# Varying an antibody against the KH-like domain of Der

The target is the KH-like domain of the GTPase Der from Leptothrix cholodnii.

Target sequence: RKLPTPQLTRLLLEAVEYQQPKRAGAVRPKLRYAHQGGQNPPIIVIHGNAVEHVTEVYKRYLEARFREHFKLVGTPMRIELRASH

Starting antibody Fv, numbered sequentially along each chain: VH: EVQLVQSGAEVKKPGASVKVSCKASGYTKTFYPTHWVRQAPGQGLEWIGGILPILDTTKYRQKFQGRVTMTADTSTSTVYMELSSLRSEDTAVYYCARVRPPTSDKTNGDALAVWGQGTLVTVSS VL: DVQVTQSPSSLSASVGDRVTITCRSSQSVPKFDGKYRLSWYLHKPGKAPQLLIYEASTRASGVPDRFSGSGSGTDFTLTISSLQPEDFATYYCMQRDPNSLTFGQGTKVEIK

The two are predicted to dock like this:
Amino acid sequence: RKLPTPQLTRLLLEAVEYQQPKRAGAVRPKLRYAHQGGQNPPIIVIHGNAVEHVTEVYKRYLEARFREHFKLVGTPMRIELRASH
Amino acid sequence: EVQLVQSGAEVKKPGASVKVSCKASGYTKTFYPTHWVRQAPGQGLEWIGGILPILDTTKYRQKFQGRVTMTADTSTSTVYMELSSLRSEDTAVYYCARVRPPTSDKTNGDALAVWGQGTLVTVSS
Amino acid sequence: DVQVTQSPSSLSASVGDRVTITCRSSQSVPKFDGKYRLSWYLHKPGKAPQLLIYEASTRASGVPDRFSGSGSGTDFTLTISSLQPEDFATYYCMQRDPNSLTFGQGTKVEIK
């Protein structure tokens, strides 16, 4: 199944607007955009800065939002965080 | 669809605390913030604070910092607002409210689309 | 702190009248994804507030098209094109940013 990049990025930015990721010392992760990186299973790739500091709880928060919006009940889905340039 | 059901009215004396509950029923998720808003007699709506249960994070209006505590029980989809050191000025109807999750192509943005029925808290000697 | 002021504080009107309520913020209202984070609510005694308009100009689901919102920057307007009996209520604007919500003082619309 294809997940449109504009919808993925919009959902990501809405989730961040509700609550930013926690700071790790002087650094706060910044999540910038999302796109699909695979289809079977769906992989959502999220690009940002300092993404290695994003907590597992925060990743599950994002997963829950994506899974609900795209109605992926019973379908495996994974989130992958990547550092941007 | 999502309904927010609040606990019943309370009568308290000055100096006491009150804890109001807000239970989400129907389609419930802990990844949307729940906000608390009150209205005192003859006054407008006033935001108290909010909680995002899945991340266990709270944000309080400065006026209430130190007197308000918001907590959640994710197993029952219930959030709580506790206000301590009550004064007569705290007499108000207290509402919980949430943003609605987006459906299809439409969102309510970050506006408060879903409201509880309100809980009257009366503080009198 | 951001201050949000509504005008007028109250008004009297008859069924069928056009009603205009303004909302002014002390600072430019924040945007998200190009949309102002400003919303309008209707509140009647004994009932919970009801969302009318979000993102300055978008009607919430189920809200009649006689309600419209407009504005930019610091100045926003709610218009009721033809007042109905059920529209006598207090109206609030609200703006927000990631950390806080700020309501206007309210505008009471009363029957003349």
């Amino acid at each position: 199944r294809k997940l449109p990049t504009p919808q993925l990025t919009r959902l990501l930015l809405e989730a961040v607007e509700y609550q930013q990721p926690k700071r790790a010392g002087a650094v706060r992760p910044k999540l910038r955009y999302a796109h699909q990186g695979g289809q079977n299973p769906p992989i959502i790739v999220i690009h940002g800065n300092a993404v290695e500091h994003v907590t597992e709880v925060y990743k599950r928060y994002l997963e829950a939002r994506f899974r609900e919006h795209f109605k992926l009940v019973g379908t495996p889905m994974r989130i992958e965080l990547r550092a941007s340039h | 669809e999502v309904q927010l059901v609040q606990s019943g009215a309370e009568v308290k004396k000055p100096g006491a605390s009150v804890k109001v509950s807000c239970k989400a029923s129907g389609y419930t998720k802990t990844f949307y913030p729940t906000h608390w808003v009150r209205q005192a007699p003859g006054q407008g709506l006033e935001w108290i604070g909010g909680i995002l249960p899945i991340l266990d994070t709270t944000k309080y209006r400065q006026k209430f910092q130190g007197r308000v505590t918001m907590t959640a029980d994710t197993s029952t989809s219930t959030v709580y607002m506790e206000l301590s050191s009550l004064r007569s000025e705290d007499t108000a109807v207290y509402y919980c409210a949430r943003v609605r999750p987006p459906t299809s192509d439409k969102t309510n943005g970050d506006a408060l689309a879903v409201w509880g029925q309100g809980t009257l808290v009366t503080v009198s000697s | 702190d951001v201050q949000v002021t509504q005008s007028p504080s109250s008004l009297s009107a008859s069924v069928g009248d056009r009603v205009t309520i303004t909302c002014r913020s002390s600072q430019s209202v924040p945007k998200f994804d190009g949309k102002y984070r400003l919303s309008w609510y209707l509140h009647k005694p004994g009932k919970a507030p009801q969302l009318l308009i979000y993102e300055a100009s978008t009607r919430a689901s189920g809200v009649p098209d006689r309600f419209s919102g407009s504005g930019s920057g610091t100045d926003f307007t709610l218009t009721i094109s033809s007042l109905q009996p059920e529209d006598f209520a207090t109206y609030y604007c609200m703006q927000r940013d990631p950390n806080s919500l700020t309501f206007g003082q309210g505008t009471k619309v009363e029957i003349k």

Every structure and change in binding described here is a computational prediction, not a laboratory observation.

## Variant 1

Q: In CDR-H2, heavy L55 nestles among target Q19, V57, Y58 and Y61, while heavy P102 in CDR-H3 grazes target L11 and H69. What do heavy L55V and P102Y do?

A: The variant ranks far lower than the start, which remains the working design. No reliable bound structure emerges, so contacts cannot explain the drop.

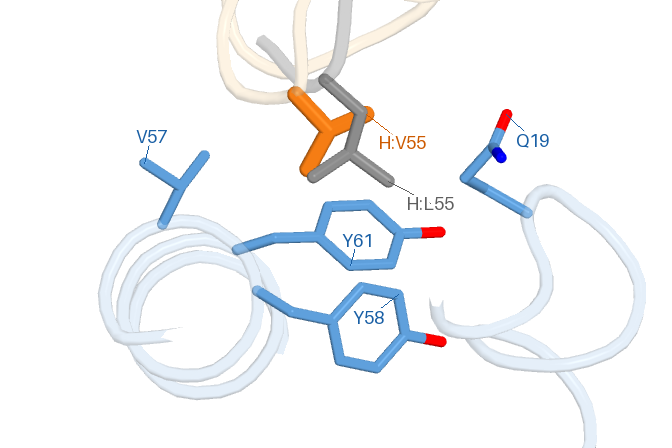
Heavy L55V beside target Q19, V57, Y58 and Y61, with the old side chain gray, the new one orange and target residues blue. In every panel, a dashed line is a polar contact in that particular model; the text counts only contacts that most of the models share.

## Variant 2

Q: Heavy F31 in CDR-H1 lies against target helix residues Y61, A64, R65 and E68, and heavy D110 in CDR-H3 brushes target Y18. How do heavy F31S and D110E fare?

A: This pair is predicted to bind far better, and both replacements enter the working design. Serine keeps most of the packing and adds hydrogen bonds to target R65 and E68. Glutamate forms a salt bridge with target R65, though it approaches the like-charged target E14. A small polar residue may suit this helix, but neither replacement can be credited alone.

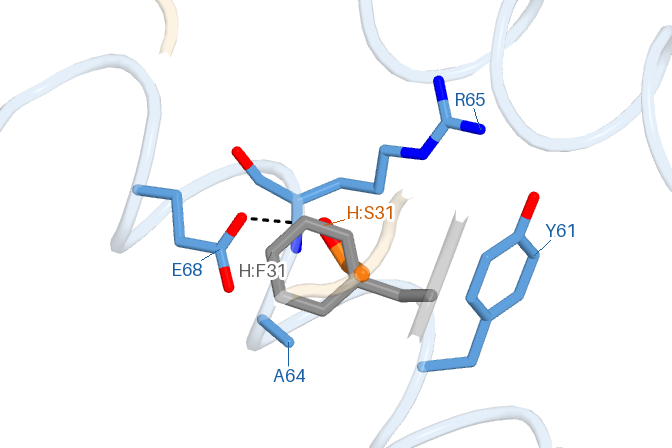
Heavy F31S with target Y61, A64, R65 and E68.

## Variant 3

Q: Heavy K59 in CDR-H2 touches target Y18 and hydrogen-bonds to its backbone, while heavy P102 now rests against target E68 and H69. What about heavy K59R and P102I?

A: The ranking is essentially unchanged, and neither is kept. Arginine adds hydrogen bonds to target Y18 and Q19, whereas isoleucine only skims target K71. Gains and losses may cancel.

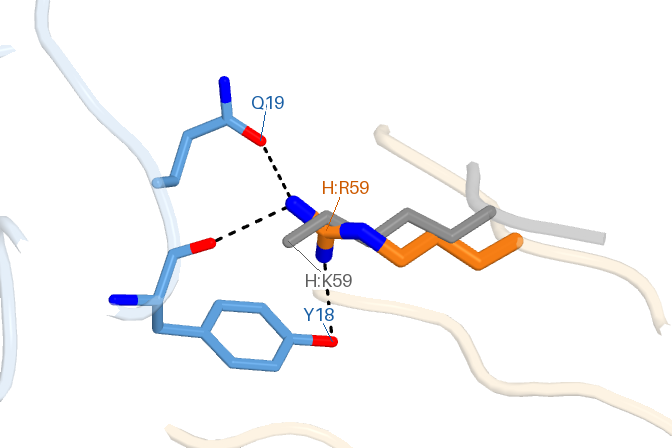
Heavy K59R with target Y18 and Q19.

## Variant 4

Q: Heavy P102 contacts target E68 and H69, and light R96 in CDR-L3 forms a salt bridge with target E17. What follows from heavy P102T and light R96N?

A: The variant ranks lower. Threonine's backbone hydrogen-bonds to target H69, but asparagine finds no lasting contact. Losing the salt bridge is a plausible cause.

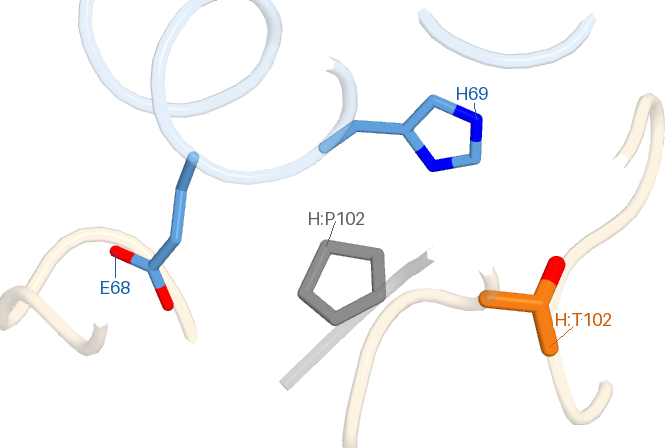
Heavy P102T with target E68 and H69.

## Variant 5

Q: The backbone of heavy T103 in CDR-H3 hydrogen-bonds to target H69, and light R37 in CDR-L1 forms salt bridges with target E14 and E17. How do heavy T103S and light R37Y compare?

A: They are predicted to bind worse. Serine has no steady contact, and tyrosine merely leans on target E17. A neutral ring probably complements this acidic patch less well than arginine.

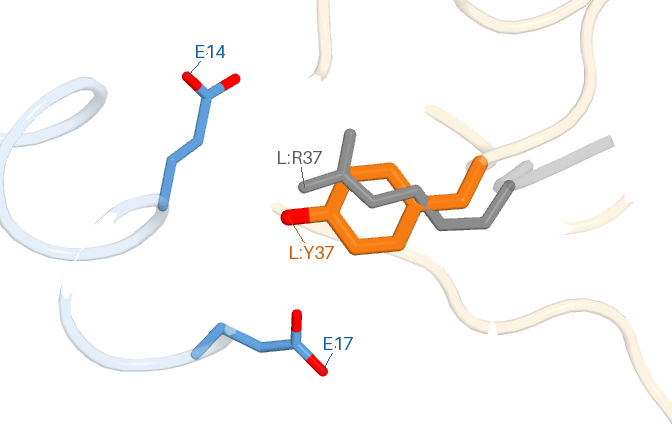
Light R37Y with target E14 and E17.

## Variant 6

Q: Heavy K29 in CDR-H1 hardly reaches target E68, while heavy E110 pairs with target R65 near target E14. What happens with heavy K29S and E110G?

A: The variant ranks higher and becomes the working design. Serine hydrogen-bonds to target E68, and glycine makes no stable contact. The new bond, relief from repulsion by target E14, or both may outweigh the lost salt bridge.

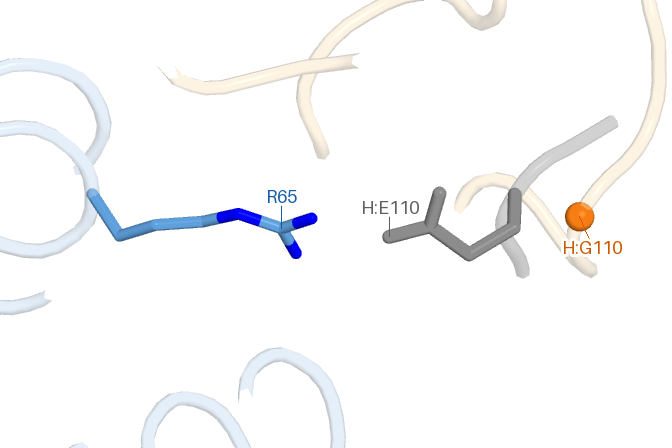
Heavy E110G with target R65.

## Variant 7

Q: Heavy Y32 in CDR-H1 sits against target R65 and E68, and light R37 pairs with target E14 and E17. What do heavy Y32D and light R37K bring?

A: The result ranks worse. Aspartate trades ring packing for a salt bridge to target R65, and lysine holds target E17 but loses E14. The broad ring and arginine's forked tip may each span neighbouring residues better.

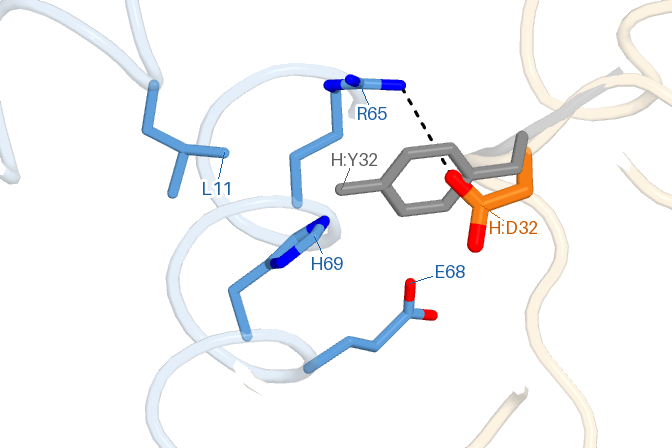
Heavy Y32D with target L11, R65, E68 and H69.

## Variant 8

Q: Light F32 in CDR-L1 covers target helix residues R10, L13, E14 and E17, with light R37 bridging those glutamates. How do light F32E and R37H perform?

A: They are predicted to bind far worse. Glutamate touches target L13 and hydrogen-bonds to the backbone of target E14, but sits near target E17. Histidine offers the latter only a hydrogen bond. Charge repulsion probably compounds the loss of salt bridges.

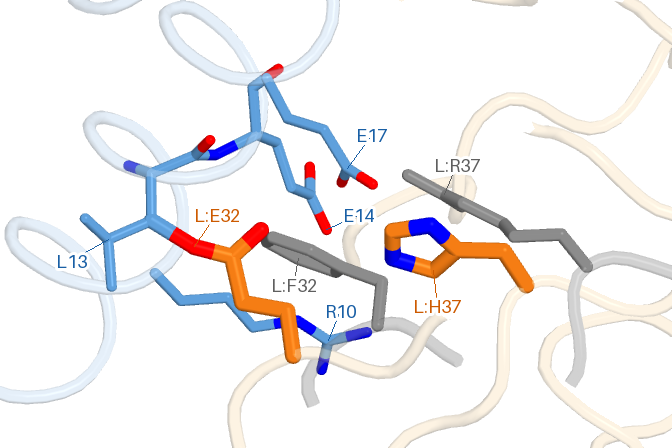
Light F32E and R37H with target R10, L13, E14 and E17.

## Variant 9

Q: Heavy I54 in CDR-H2 meets target Y61, and heavy N108 in CDR-H3 grazes target E14. What comes of heavy I54V and N108V?

A: This variant ranks lower. Heavy V54 still meets target Y61, while heavy V108 has no regular partner. These small contact changes do not clearly explain the result.

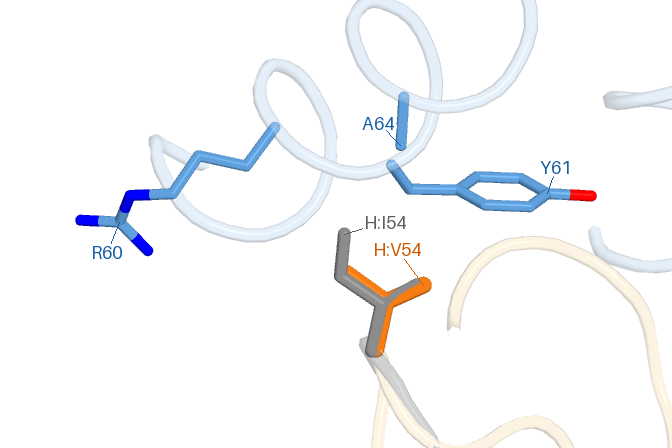
Heavy I54V with target R60, Y61 and A64.

## Variant 10

Q: Heavy Y32 lies along target R65 and E68, and heavy I54 against target Y61. Where do heavy Y32Q and I54W land?

A: They rank far lower. Tryptophan spreads over target R60, Y61 and A64, but glutamine scarcely reaches target R65 and E68. Lost tyrosine packing may be responsible, though tryptophan's bulk could contribute.

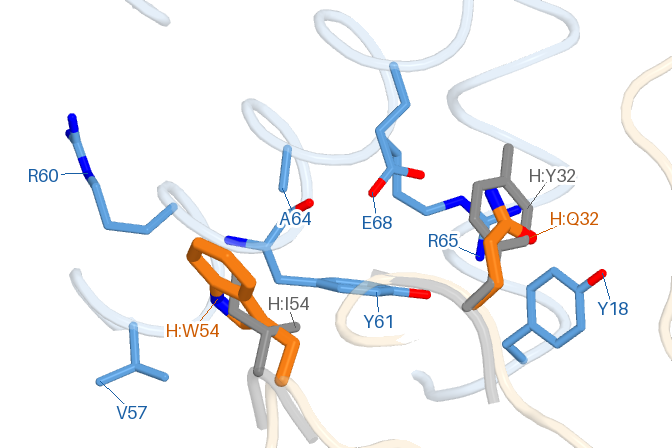
Heavy I54W and Y32Q with target Y18, V57, R60, Y61, A64, R65 and E68.

## Variant 11

Q: Heavy Y32 contacts target R65 and E68, and heavy K59 bonds to the backbone of target Y18. What if heavy Y32Q comes with heavy K59M?

A: The pair is predicted to bind far worse. Glutamine hydrogen-bonds to target E68, methionine keeps only packing against target Y18, and light R96 loses its salt bridge. Both glutamine variants fare badly, which suggests the ring matters without isolating it.

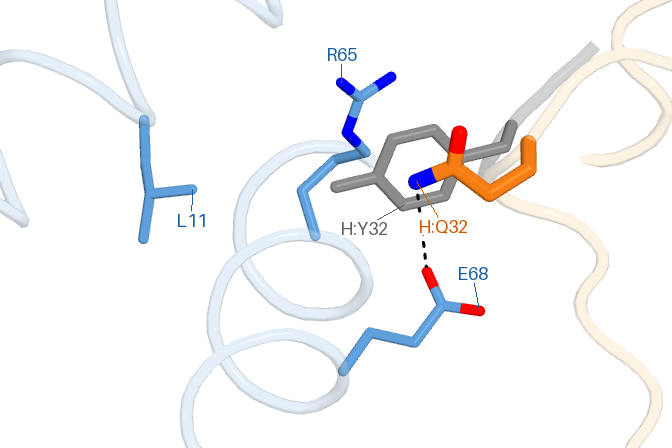
Heavy Y32Q with target L11, R65 and E68.

## Variant 12

Q: Heavy P33 in CDR-H1 rests on target Y18, and heavy I54 on target Y61. What is the effect of heavy P33R and I54L?

A: Predicted binding is about the same, so the working design stands. Arginine hydrogen-bonds to target Y18 and Q19, and leucine touches target R60 and Y61. Heavy K59 loses its hold on target Y18, so arginine may simply take over its role.

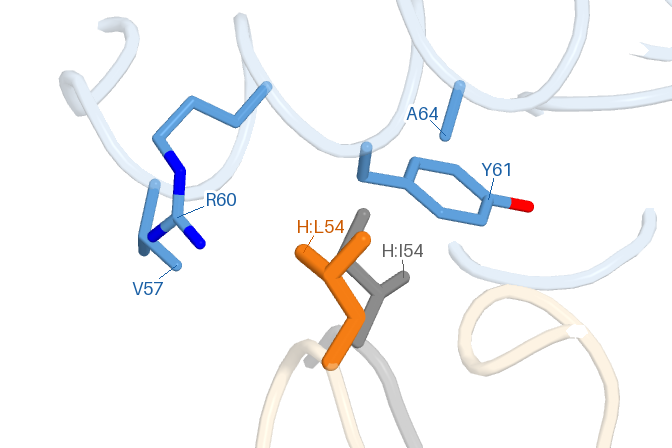
Heavy I54L with target V57, R60, Y61 and A64.

## Variant 13

Q: Heavy T57 in CDR-H2 skims target Q19, and light P98 in CDR-L3 brushes target Y18. How do heavy T57N and light P98G rank?

A: They come out roughly level and are not carried forward. Asparagine hydrogen-bonds to target Q19, glycine stays peripheral, and light N99 gains contact with target Y18 and Q19. Hydrogen bonds lost from heavy K59 and P102 may offset this.

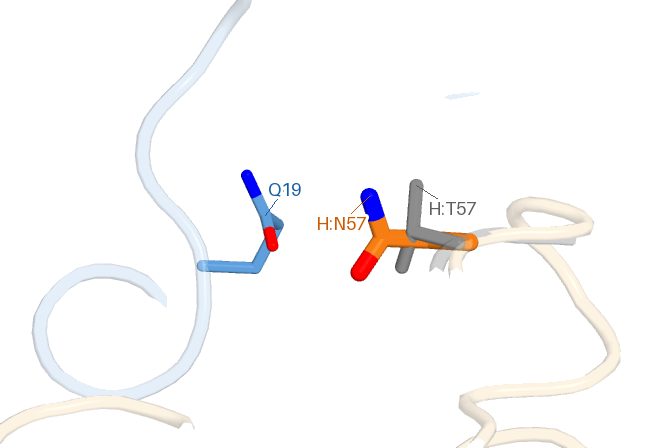
Heavy T57N with target Q19.

## Variant 14

Q: Heavy S31 tucks against target A64 and R65, its backbone bonding to the latter, while heavy N108 just reaches target E14. What about heavy S31R and N108H?

A: The variant ranks far worse. Arginine gains a salt bridge to target E68 but loses contact with target R65, and histidine has no steady partner. Like the earlier phenylalanine, arginine may be too large here.

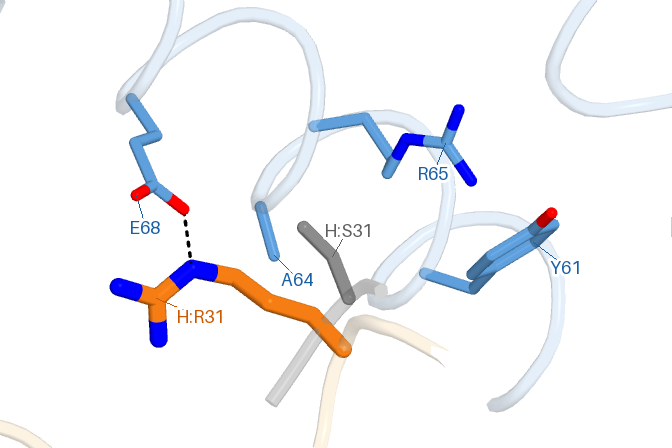
Heavy S31R with target Y61, A64, R65 and E68.

## Variant 15

Q: Heavy H35 in CDR-H1 lightly touches target Y18, which heavy K59 holds by packing and a hydrogen bond. What do heavy H35L and K59Y change?

A: Predicted binding is far worse. Leucine makes no lasting contact, while tyrosine hydrogen-bonds to target Q19 and the target Y18 backbone. The cost may be indirect, since heavy L52 leaves target Y18 and light R96 loses target E17.

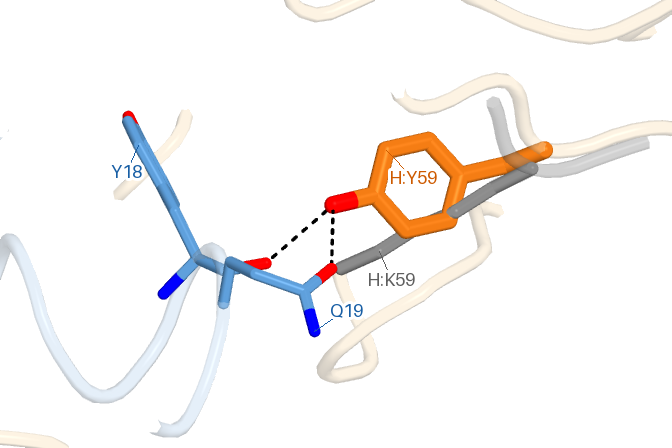
Heavy K59Y with target Y18 and Q19.

## Variant 16

Q: Light R37 pairs with target E14 and E17, and light R96 also engages that E17. What happens with light R37E and R96T?

A: This design ranks far lower. The antibody adopts a different pose, with glutamate bridging to target R67 and K71 and threonine touching target K71. Without these arginines, the acidic patch probably no longer anchors the light chain.

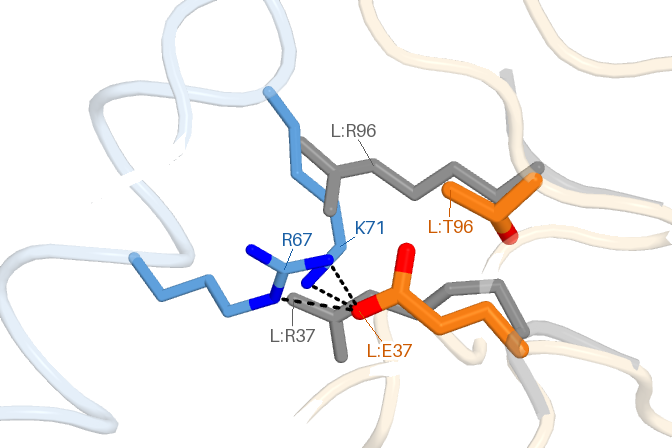
Light R37E and R96T with target R67 and K71, the old binder overlaid on the new pose.

## Variant 17

Q: Heavy S29 hydrogen-bonds to target E68, and light R37 bridges target E14 and E17. How do heavy S29K and light R37Y fare?

A: Together they rank far worse. Lysine lies against target E68 and tyrosine against target E17, without the former polar bonds. Packing alone seems a poor substitute at these glutamates.

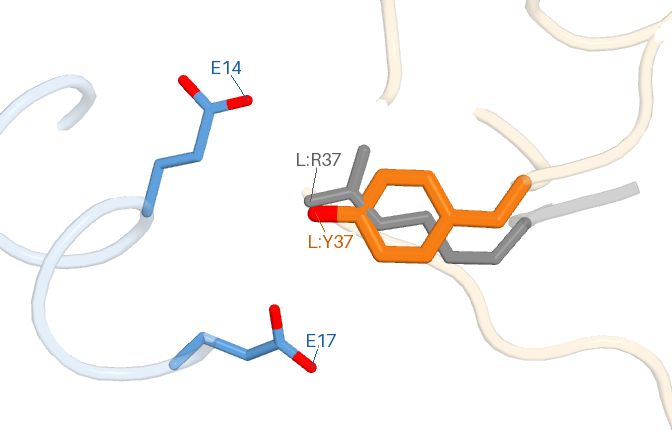
Light R37Y with target E14 and E17.

## Variant 18

Q: Heavy I54 touches target Y61, and light F32 spans target R10, L13, E14 and E17. What results from heavy I54M and light F32Y?

A: The variant is predicted to bind worse. Methionine extends its contacts to target R60 and A64, but tyrosine retains only target E17. Its added hydroxyl may shift the ring off the helix, though either replacement could be responsible.

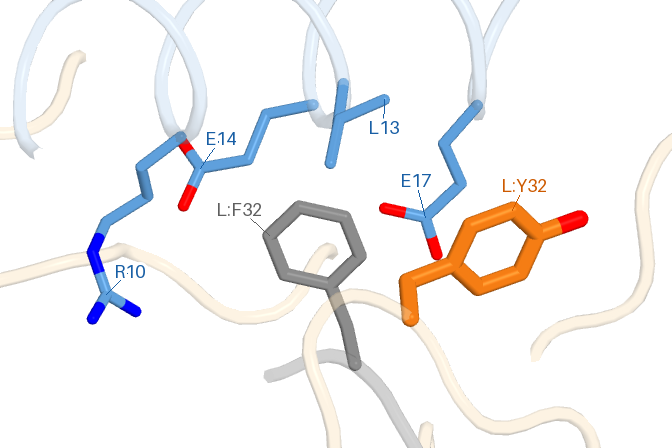
Light F32Y with target R10, L13, E14 and E17.

## The resulting design

Variant 6 is the best overall. It carries heavy K29S, F31S and D110G, the last by way of glutamate, and is predicted to bind far better than the start, with a confidently modelled interface.

Final sequence: VH: EVQLVQSGAEVKKPGASVKVSCKASGYTSTSYPTHWVRQAPGQGLEWIGGILPILDTTKYRQKFQGRVTMTADTSTSTVYMELSSLRSEDTAVYYCARVRPPTSDKTNGGALAVWGQGTLVTVSS VL: DVQVTQSPSSLSASVGDRVTITCRSSQSVPKFDGKYRLSWYLHKPGKAPQLLIYEASTRASGVPDRFSGSGSGTDFTLTISSLQPEDFATYYCMQRDPNSLTFGQGTKVEIK

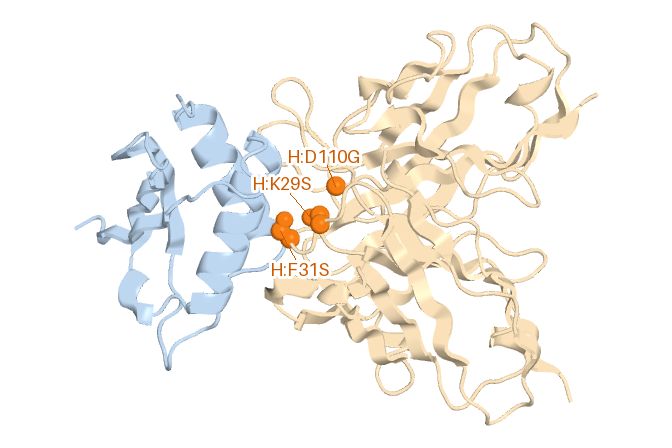
The whole final complex, with the target pale blue, the binder pale orange and side chains that differ from the start as orange spheres.

## What this target wants from a binder

Replacements came in pairs, so preferences at single positions are inferences. Around target A64, R65 and E68, the predictions favor small hydrogen-bonding residues at heavy 29 and 31, beside the aromatic heavy Y32. Heavy 110 appears not to need an acidic side chain.

At target E14 and E17, they favor arginines at light 37 and 96, with the nonpolar ring of light F32 lying along the helix. Aliphatic heavy L52, I54 and L55 cover target Y61, and leucine also seems tolerated at heavy 54. Near target Y18, lysine or arginine suits heavy 59.

The predictions argue against bulk at heavy 31, removing the ring at heavy 32, and neutral or acidic substitutes for those light-chain arginines. Extra contacts are of little predicted use when they displace existing ones.